# An antibody Fv against a helix-turn-helix regulator

The target was a helix-turn-helix transcriptional regulator from Lactobacillaceae, possibly a single domain of it.

Target sequence: MGISEKIKQCRKQKNLTQKDLADELHLSRKTISGWENGRGYPDIKSITQLSDIFGISVDDLLRDDNLLEHYADQDKRSLLANKIAQLHII

Starting antibody Fv: VH: EVHLVESGGGLVQPGRSLRLSCAASGFTLSQYHMHWVRQAPGKGLEWVSDIRIVGGRTGYADSVKGRFTVSRDNAKNSLYLQMNSLRGEDTAIYYCAKRGVSETTDLDGGMDVWGQGTTVTVSS VL: DIQMTQSPILLSASVGDRVTITCRASQSIENDLNWYQQRTNGSPRLLIYAASYLQSGVPSRFSGSGSGTDFTLTINSLQPDDEADYYCQQDFDSDRYTFGAGTRLEIK

Predicted starting complex, target first:
């Protein structure tokens, strides 16, 4: 399950609207809609906030997604990859 | 069957306090955005306060800010409104309401479940 | 603060009529408008959410339309039980949930 569908599913399970989630993250509803429909990806700050709001690990949120490859393709693997490694529970 | 039942209203003098309760059944109250809405005699609906799902964040109408405090008790599945420094203009029926979430859209539902209300009268 | 202006304040109509109630926001609220019905001595009842979506269990003779600042509640084929007060309410501003002043619908 890709991150777009995970965000939508987890949000619905918590009875949150897109506006509720946007308000908690200090983002626009259009940004949340974009994530849920594959038009954009959450940044690292947003990923950690989503993990806290949904009550799941960053690893579970990112499982089965090409997010790391996406950042690597843009030659931006440095901080995101290090942050993800730091958040992993071994 | 989902229900909301308000209680704790009564006749009080100005400057005094009351605590209203709203007992929920048929759903877990802490999993939903909850509201207090009031209606003065012969008047329209006025939003008073809310408590949100994430972090229990609260909001208040300007007319009650600093005097009213909304809270919930998850063990009792109940919502509360602590009303301090009551004024004549606080005389109203007080409703609690649950915000709905549409299963077919990702948009806010309105307030889809309401209690019967509890009456607060502030009078000398 | 977003002001919600309803009109008319009082509406008198007959069973079978088509009636409209309007609501205007002082600024754009996109589609974030709800409509409620309140019968005498009753609690409010949600009819329409997000401007045009019919709440589950509400008769299809009720409909909502509009976006931005101008919104309409329509009741097709008015029934005796539709005698009530009607309120619009915005939830665009997450820190405020302003209601209109209400429209009283009377059945002749």
């Amino acid at each position: 399950m890709g991150i777009s569908e995970k965000i939508k599913q987890c949000r619905k399970q918590k009875n949150l609207t897109q506006k509720d989630l946007a308000d908690e993250l200090h983002l626009s509803r259009k940004t949340i809609s974009g994530w849920e429909n594959g038009r954009g990806y959450p940044d690292i700050k947003s990923i950690t906030q989503l993990s806290d709001i949904f009550g799941i690990s960053v690893d579970d949120l990112l499982r089965d997604d090409n997010l790391l490859e996406h950042y690597a393709d843009q030659d931006k693997r440095s901080l995101l990859a290090n942050k993800i490694a730091q958040l992993h529970i071994i | 069957e989902v229900h909301l039942v308000e209680s704790g209203g009564g006749l009080v003098q100005p400057g005094r306090s009351l605590r209203l309760s709203c007992a929920a059944s048929g759903f877990t109250l802490s999993q939903y955005h909850m509201h207090w809405v009031r209606q003065a005699p012969g008047k329209g609906l006025e939003w008073v306060s809310d408590i949100r799902i994430v972090g229990g964040r609260t909001g208040y109408a300007d007319s009650v800010k600093g005097r009213f405090t909304v809270s919930r008790d998850n063990a009792k599945n109940s919502l509360y409104l602590q009303m301090n420094s009551l004024r004549g203009e606080d005389t109203a029926i007080y409703y609690c309401a649950k915000r709905g979430v549409s299963e077919t859209t990702d948009l806010d539902g309105g307030m889809d479940v309401w209690g019967q209300g509890t009456t607060v009268t502030v009078s000398s | 603060d977003i002001q919600m202006t309803q009109s008319p304040i009082l509406l008198s109509a007959s069973v079978g009529d088509r009636v409209t109630i309007t609501c205007r926001a002082s600024q754009s609220i996109e589609n974030d408008l709800n409509w409620y019905q309140q019968r005498t001595n009753g609690s409010p009842r949600l009819l329409i959410y997000a401007a045009s979506y019919l709440q589950s269990g509400v008769p299809s003779r009720f409909s909502g339309s509009g976006s931005g600042t101008d919104f309409t509640l329509t009741i097709n084929s008015l029934q005796p039980d539709d005698e009530a007060d009607y309120y619009c309410q915005q939830d665009f501003d997450s820190d405020r949930y302003t209601f209109g002043a209400g429209t009283r619908l009377e059945i002749k």

The site centered on the target's N15, L16 and T17 loop, flanked by helices bearing charged residues such as R11, K12, K19, D20, D23 and E24. Numbering is sequential along each chain, and binder residues are labeled heavy or light. All complexes were modeled, so structures and binding outcomes alike are predictions, not measurements. Each variant was compared with the baseline, the best design up to that point.

## Heavy R to Y at position 99; light D to A at position 91

Predicted affinity decreased sharply, and the starting design remained the baseline. Heavy R99 in CDR-H3 had formed a salt bridge with target D20, while light D91 in CDR-L3 only grazed target K19. Tyrosine cannot supply arginine's charge, a plausible cost, but the variant could not be placed reliably on the target.

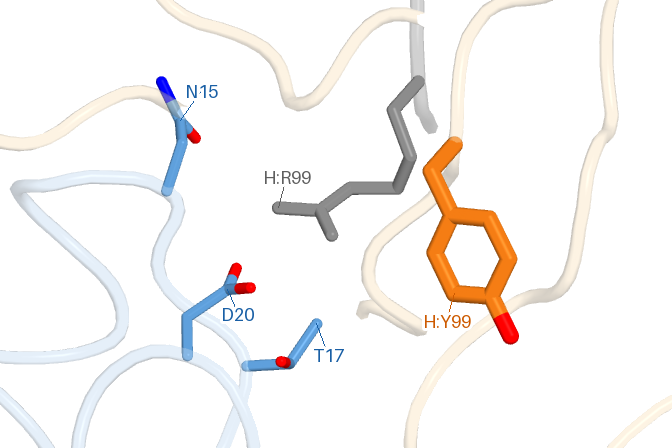
Heavy R to Y at position 99 near target N15, T17 and D20, with the old side chain gray, the new one orange and target residues blue. In every panel, a dashed line is a polar contact in that particular model; the text follows the consensus of the predictions, so the two can differ.

## Heavy G to T at position 109; light N to Y at position 31

Predicted binding was greatly improved, and both edits entered the baseline. Neither position, in CDR-H3 and CDR-L1 respectively, touched the target consistently before or after. Elsewhere, heavy R99 gained a hydrogen bond to the target's N15 backbone, and light E30 a salt bridge with target R29. Heavy V101 lost its packing against target N15, and heavy D106 its salt bridge with K8 and packing against R11. The effect may have been indirect, through loop shape.

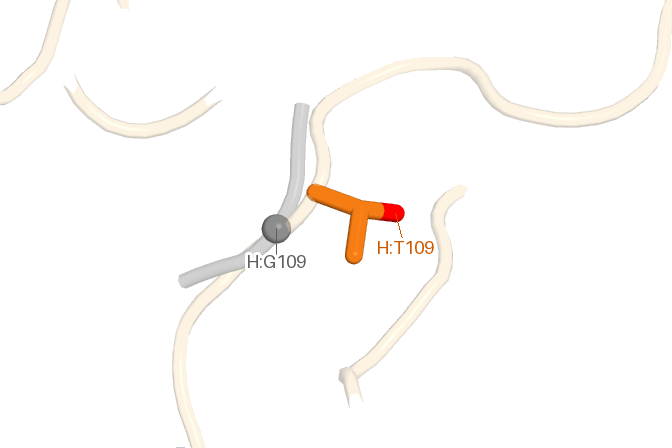
Heavy G to T at position 109, with no target residue close enough to draw.

## Heavy Q to R at position 31; light E to G at position 30

This variant was predicted to bind better and became the baseline. Heavy R31 in CDR-H1 retained the main-chain hydrogen bond to target N15 and added a bond to the target's Q13 backbone, the kind of contact that suits arginine's long, donor-rich side chain. Light G30 in CDR-L1 gave up the salt bridge with target R29, which was apparently dispensable here.

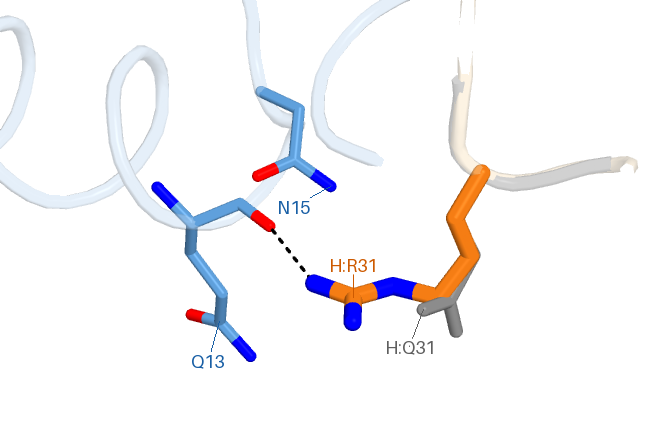
Heavy Q to R at position 31, with target Q13 and N15.

## Heavy V to I at position 54 and T to D at position 105

Predicted affinity was much lower, so the pair was dropped. Heavy I54 in CDR-H2 rested against target L16, E24 and I53, just as valine had. Heavy position 105 in CDR-H3 made no lasting contact either way, while neighboring D106 gained packing against target R11 and a salt bridge with K12. These contacts did not explain the loss.

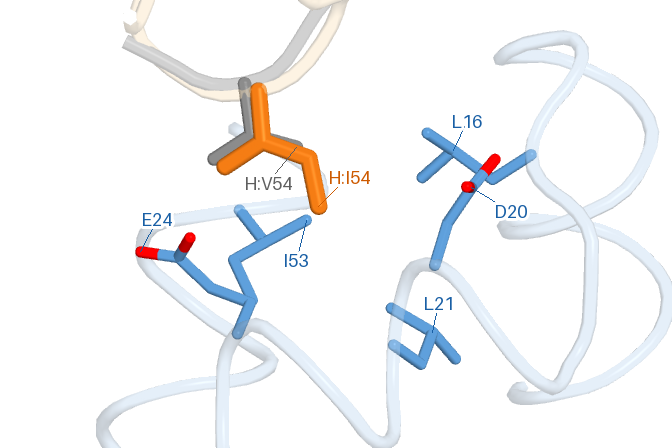
Heavy V to I at position 54, with target L16, D20, L21, E24 and I53.

## Heavy H to N at position 33 and V to I at position 54

Predicted binding was essentially unchanged, and the baseline stood. Heavy N33 in CDR-H1 brushed target D20, where histidine had made no stable contact, and light D32 gained a salt bridge with target R29. Heavy I54 again kept valine's partners, suggesting that this largely hydrophobic patch could accept an extra carbon.

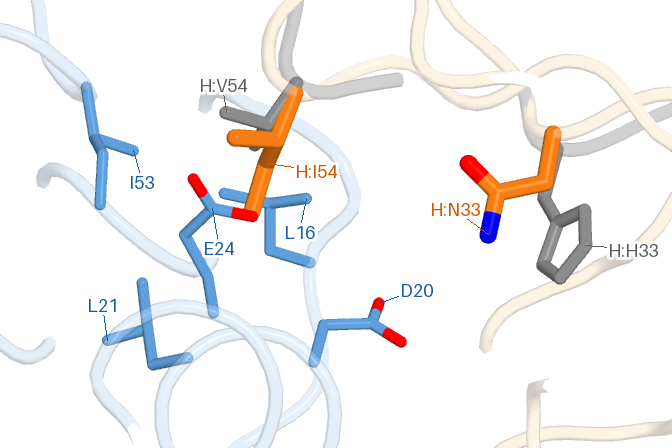
Heavy V to I at position 54 and H to N at position 33, with target L16, D20, L21, E24 and I53.

## Light F to Y at position 92 and S to R at position 94

These CDR-L3 edits were predicted to be tolerated, without advantage, and were not kept. Light Y92 preserved the main-chain hydrogen bond to target K19. Light R94 exchanged serine's hydrogen bond to target D23 for a salt bridge with D20, but also lay against the like-charged K19, which gained a salt bridge with light D32. Attraction and repulsion may have canceled.

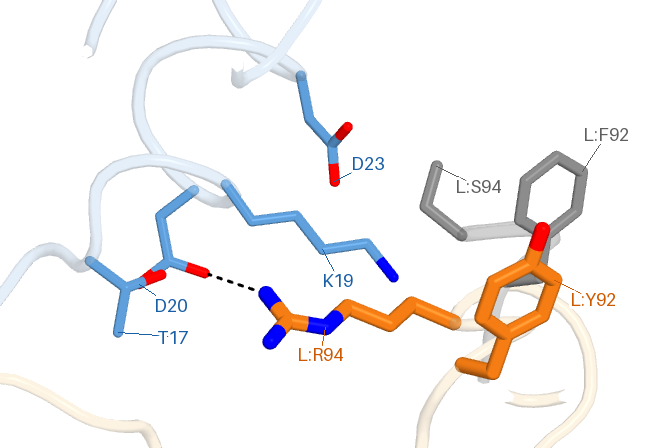
Light S to R at position 94 and F to Y at position 92, with target T17, K19, D20 and D23.

## Heavy Y to L at position 32 and V to P at position 101

The pair was predicted to be severely damaging and was discarded. Heavy Y32 in CDR-H1 had leaned on target N15, and heavy V101 in CDR-H3 on target T17. Leucine lacks the flat ring and proline constrains the backbone, so either might have spoiled the fit, but no trustworthy pose emerged.

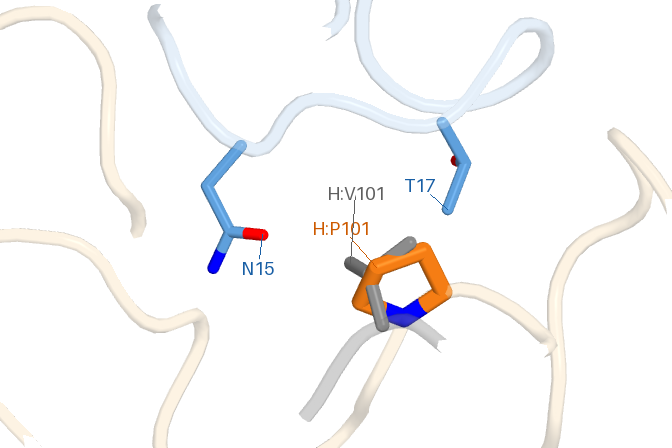
Heavy V to P at position 101, with target N15 and T17.

## Heavy R to N at position 31; light F to D at position 92

Predicted affinity fell steeply, leaving the baseline in place. Heavy R31 had hydrogen-bonded to target Q13 and N15, and the light F92 backbone to target K19. Asparagine may be too short to reach Q13, and aspartate put a charge in place of a hydrophobic ring. The binding geometry was too uncertain to test either idea.

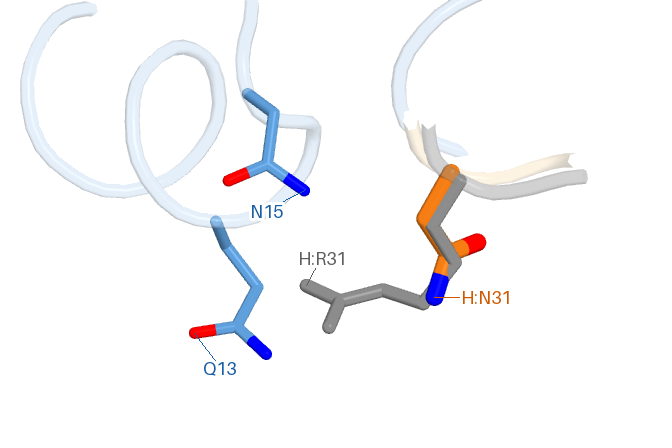
Heavy R to N at position 31, with target Q13 and N15.

## Heavy Y to N at position 32, I to R at position 53 and L to T at position 107; light F to L at position 92

This variant was predicted to bind far worse and was set aside. It altered the packing of heavy Y32 on target N15 and of heavy I53 (CDR-H2) on N15 and L16. Heavy L107 (CDR-H3) had only skimmed target T17, and light F92 had bonded through its backbone to K19. A charged arginine may suit target L16 poorly, but four edits and an unreliable pose left the cause open.

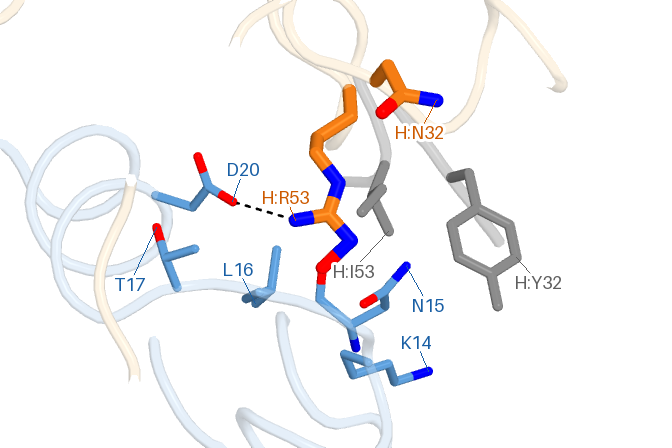
Heavy I to R at position 53 and Y to N at position 32, with target K14, N15, L16, T17 and D20.

## Heavy I to F at position 53, R to K at position 99 and V to L at position 101; light F to H at position 92

Predicted binding was strongly reduced, and none of the edits was retained. Heavy I53 and V101 had fitted against the target's central loop, heavy R99 had linked target N15 and D20, and light F92 had bonded to K19. Larger hydrophobic residues may crowd that loop, and lysine offers fewer hydrogen bonds than arginine. No dependable pose showed which mattered.

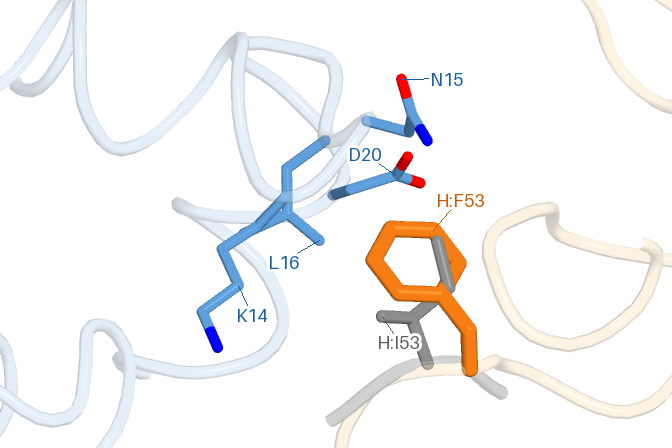
Heavy I to F at position 53, with target K14, N15, L16 and D20.

## Heavy T to S at position 104 and D to Q at position 108; light Q to H at position 55 and F to I at position 92

Predicted affinity stayed about level, and the baseline was kept. Heavy position 104 (CDR-H3) and light position 55 (CDR-L2) remained without steady contacts. Heavy D108 in CDR-H3 had grazed target T17, and glutamine grazed K19 as well. Light I92 kept the main-chain bond to K19, which evidently did not require an aromatic ring.

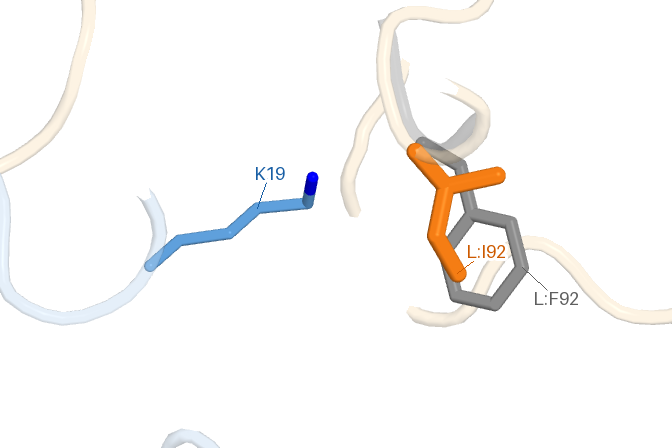
Light F to I at position 92, with target K19.

## Heavy Y to N at position 32, T to D at position 105 and D to Q at position 108; light D to Y at position 91

Predicted affinity increased, and all four edits joined the baseline. Heavy N32 replaced packing with a hydrogen bond to target N15. Light Y91, where aspartate had made only slight contact, packed against target K19 and bonded to it through the main chain. Aromatic rings suit lysine's hydrocarbon stem.

Light D32 also gained packing against target K19 and a salt bridge with R29, while heavy R99 lost its bond to the N15 backbone. Heavy Q108 brushed target T17, K19 and D20, and heavy D105 made no steady contact. The heavy edits had each appeared in unimproved variants, so light Y91 was a plausible contributor, though it was not isolated.

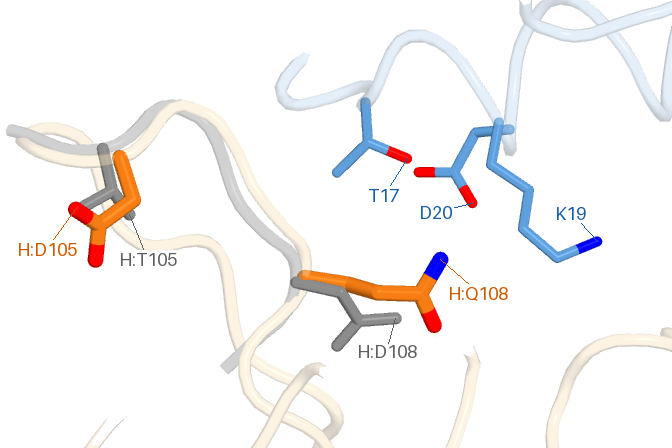
Heavy D to Q at position 108 and T to D at position 105, with target T17, K19 and D20.

## Heavy H to F at position 33; light D to N at position 32

Predicted affinity was lower, and both edits were rejected. Light N32 in CDR-L1 still lay against target K19 but, being neutral, lost the salt bridge with R29. Heavy F33 packed against target L16 and D20, where histidine had only brushed D20. Heavy R57 gained packing on target E24, and heavy Q108 a hydrogen bond to D20. The lost charge pair, or a nonpolar ring against an acid, may have outweighed these additions.

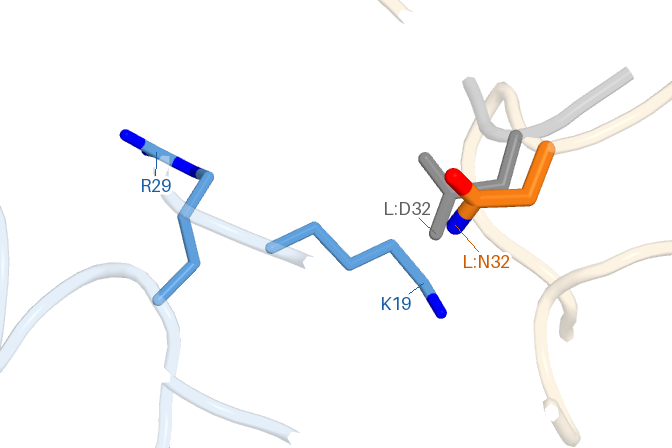
Light D to N at position 32, with target K19 and R29.

## Heavy N to Y at position 32 and T to G at position 109; light Q to H at position 55 and F to I at position 92

The combination was predicted to be highly damaging and was not adopted. Heavy Y32 only glanced off target N15, losing asparagine's hydrogen bond. Light I92 kept its backbone bond to target K19, heavy G109 and light H55 made no steady contact, and heavy D106 gained packing on target Q18. Both light edits had been tolerated earlier, so the heavy reversions were the likelier cause, with glycine perhaps loosening CDR-H3.

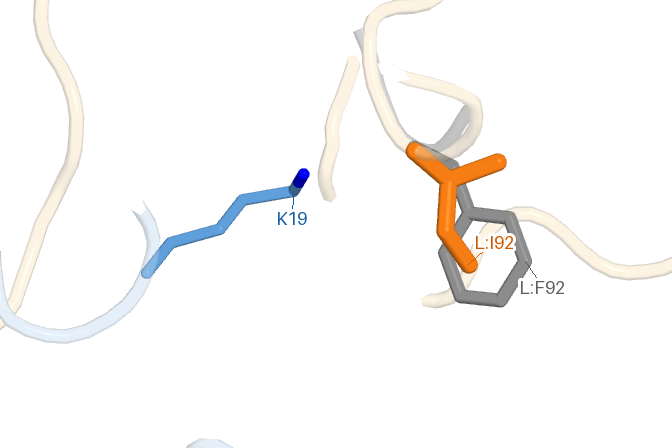
Light F to I at position 92, with target K19 and the old binder laid onto the new pose.

## Light D to E at position 32 and Y to F at position 91

Predicted binding was reduced, and the baseline held. Light E32 still packed against target K19, but its salt bridge moved from R29 to K19, suggesting that length mattered as well as charge. Light F91 kept its packing on K19 yet lost the hydrogen bond. Because that bond came from the main chain, the missing hydroxyl could explain it only indirectly.

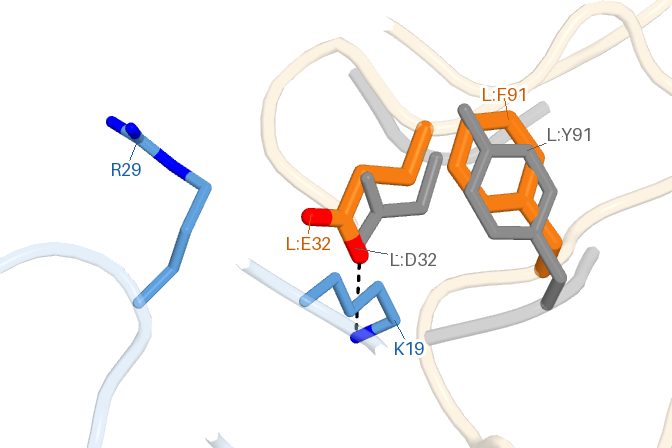
Light D to E at position 32 and Y to F at position 91, with target K19 and R29.

## Heavy R to S at position 57; light D to S at position 32, Y to F at position 91 and S to N at position 94

This variant was predicted to bind much worse and was not carried forward. Heavy S57 in CDR-H2 lost the salt bridge with target E24, light S32 lost its contacts with K19 and R29, and light F91 merely grazed K19. Light N94 kept the hydrogen bond to target D23 and added one to K19, probably too little to replace two salt bridges and the packing.

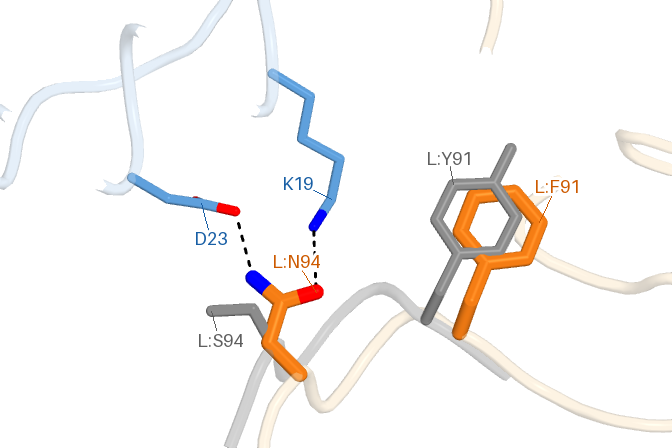
Light S to N at position 94 and Y to F at position 91, with target K19 and D23.

## The resulting design

The best design was the baseline that combined heavy R31, N32, D105, Q108 and T109 with light G30, Y31 and Y91. It was predicted to bind far better than the starting design, with a confidently modeled interface.

Final sequence: VH: EVHLVESGGGLVQPGRSLRLSCAASGFTLSRNHMHWVRQAPGKGLEWVSDIRIVGGRTGYADSVKGRFTVSRDNAKNSLYLQMNSLRGEDTAIYYCAKRGVSETDDLQTGMDVWGQGTTVTVSS VL: DIQMTQSPILLSASVGDRVTITCRASQSIGYDLNWYQQRTNGSPRLLIYAASYLQSGVPSRFSGSGSGTDFTLTINSLQPDDEADYYCQQYFDSDRYTFGAGTRLEIK

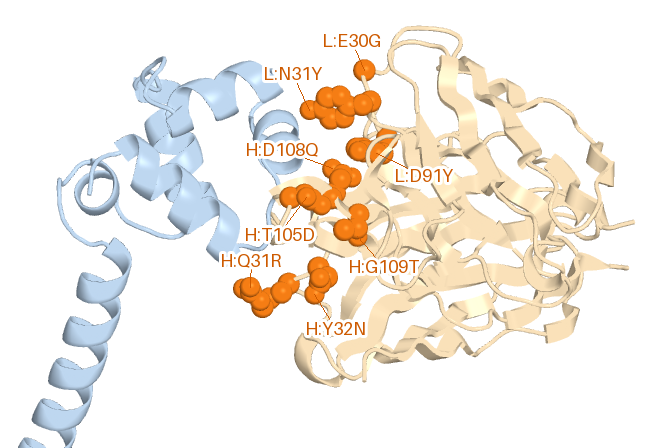
The final complex, with the target pale blue, the binder pale orange and side chains that differ from the start as orange spheres.

## What the predictions favor

Around the target's central loop, the predictions favored hydrogen bonding from heavy R31 and N32 to Q13 and N15, backed by compact hydrophobic residues: heavy I53 and V54 against L16, and heavy V101 against N15 and T17. They also favored complementary charges, with heavy R57 facing target E24, heavy R99 facing D20, heavy D106 facing R11, and light D32 facing R29.

Target K19 was best served by packing from light Y91 and D32 and by main-chain bonds from light positions 91 and 92, the latter accepting F, Y or I. Small polar light S94 bonded to target D23, and light Y31 bonded to R29 in the final model. Heavy T109 appeared worth keeping despite lacking direct contact.

The predictions argued against replacing heavy R57 or R99, altering light D32 or Y91, placing larger or charged residues at heavy position 53, and putting leucine or proline at heavy position 101. Every variant carried several edits, so these preferences remain inferences from combinations.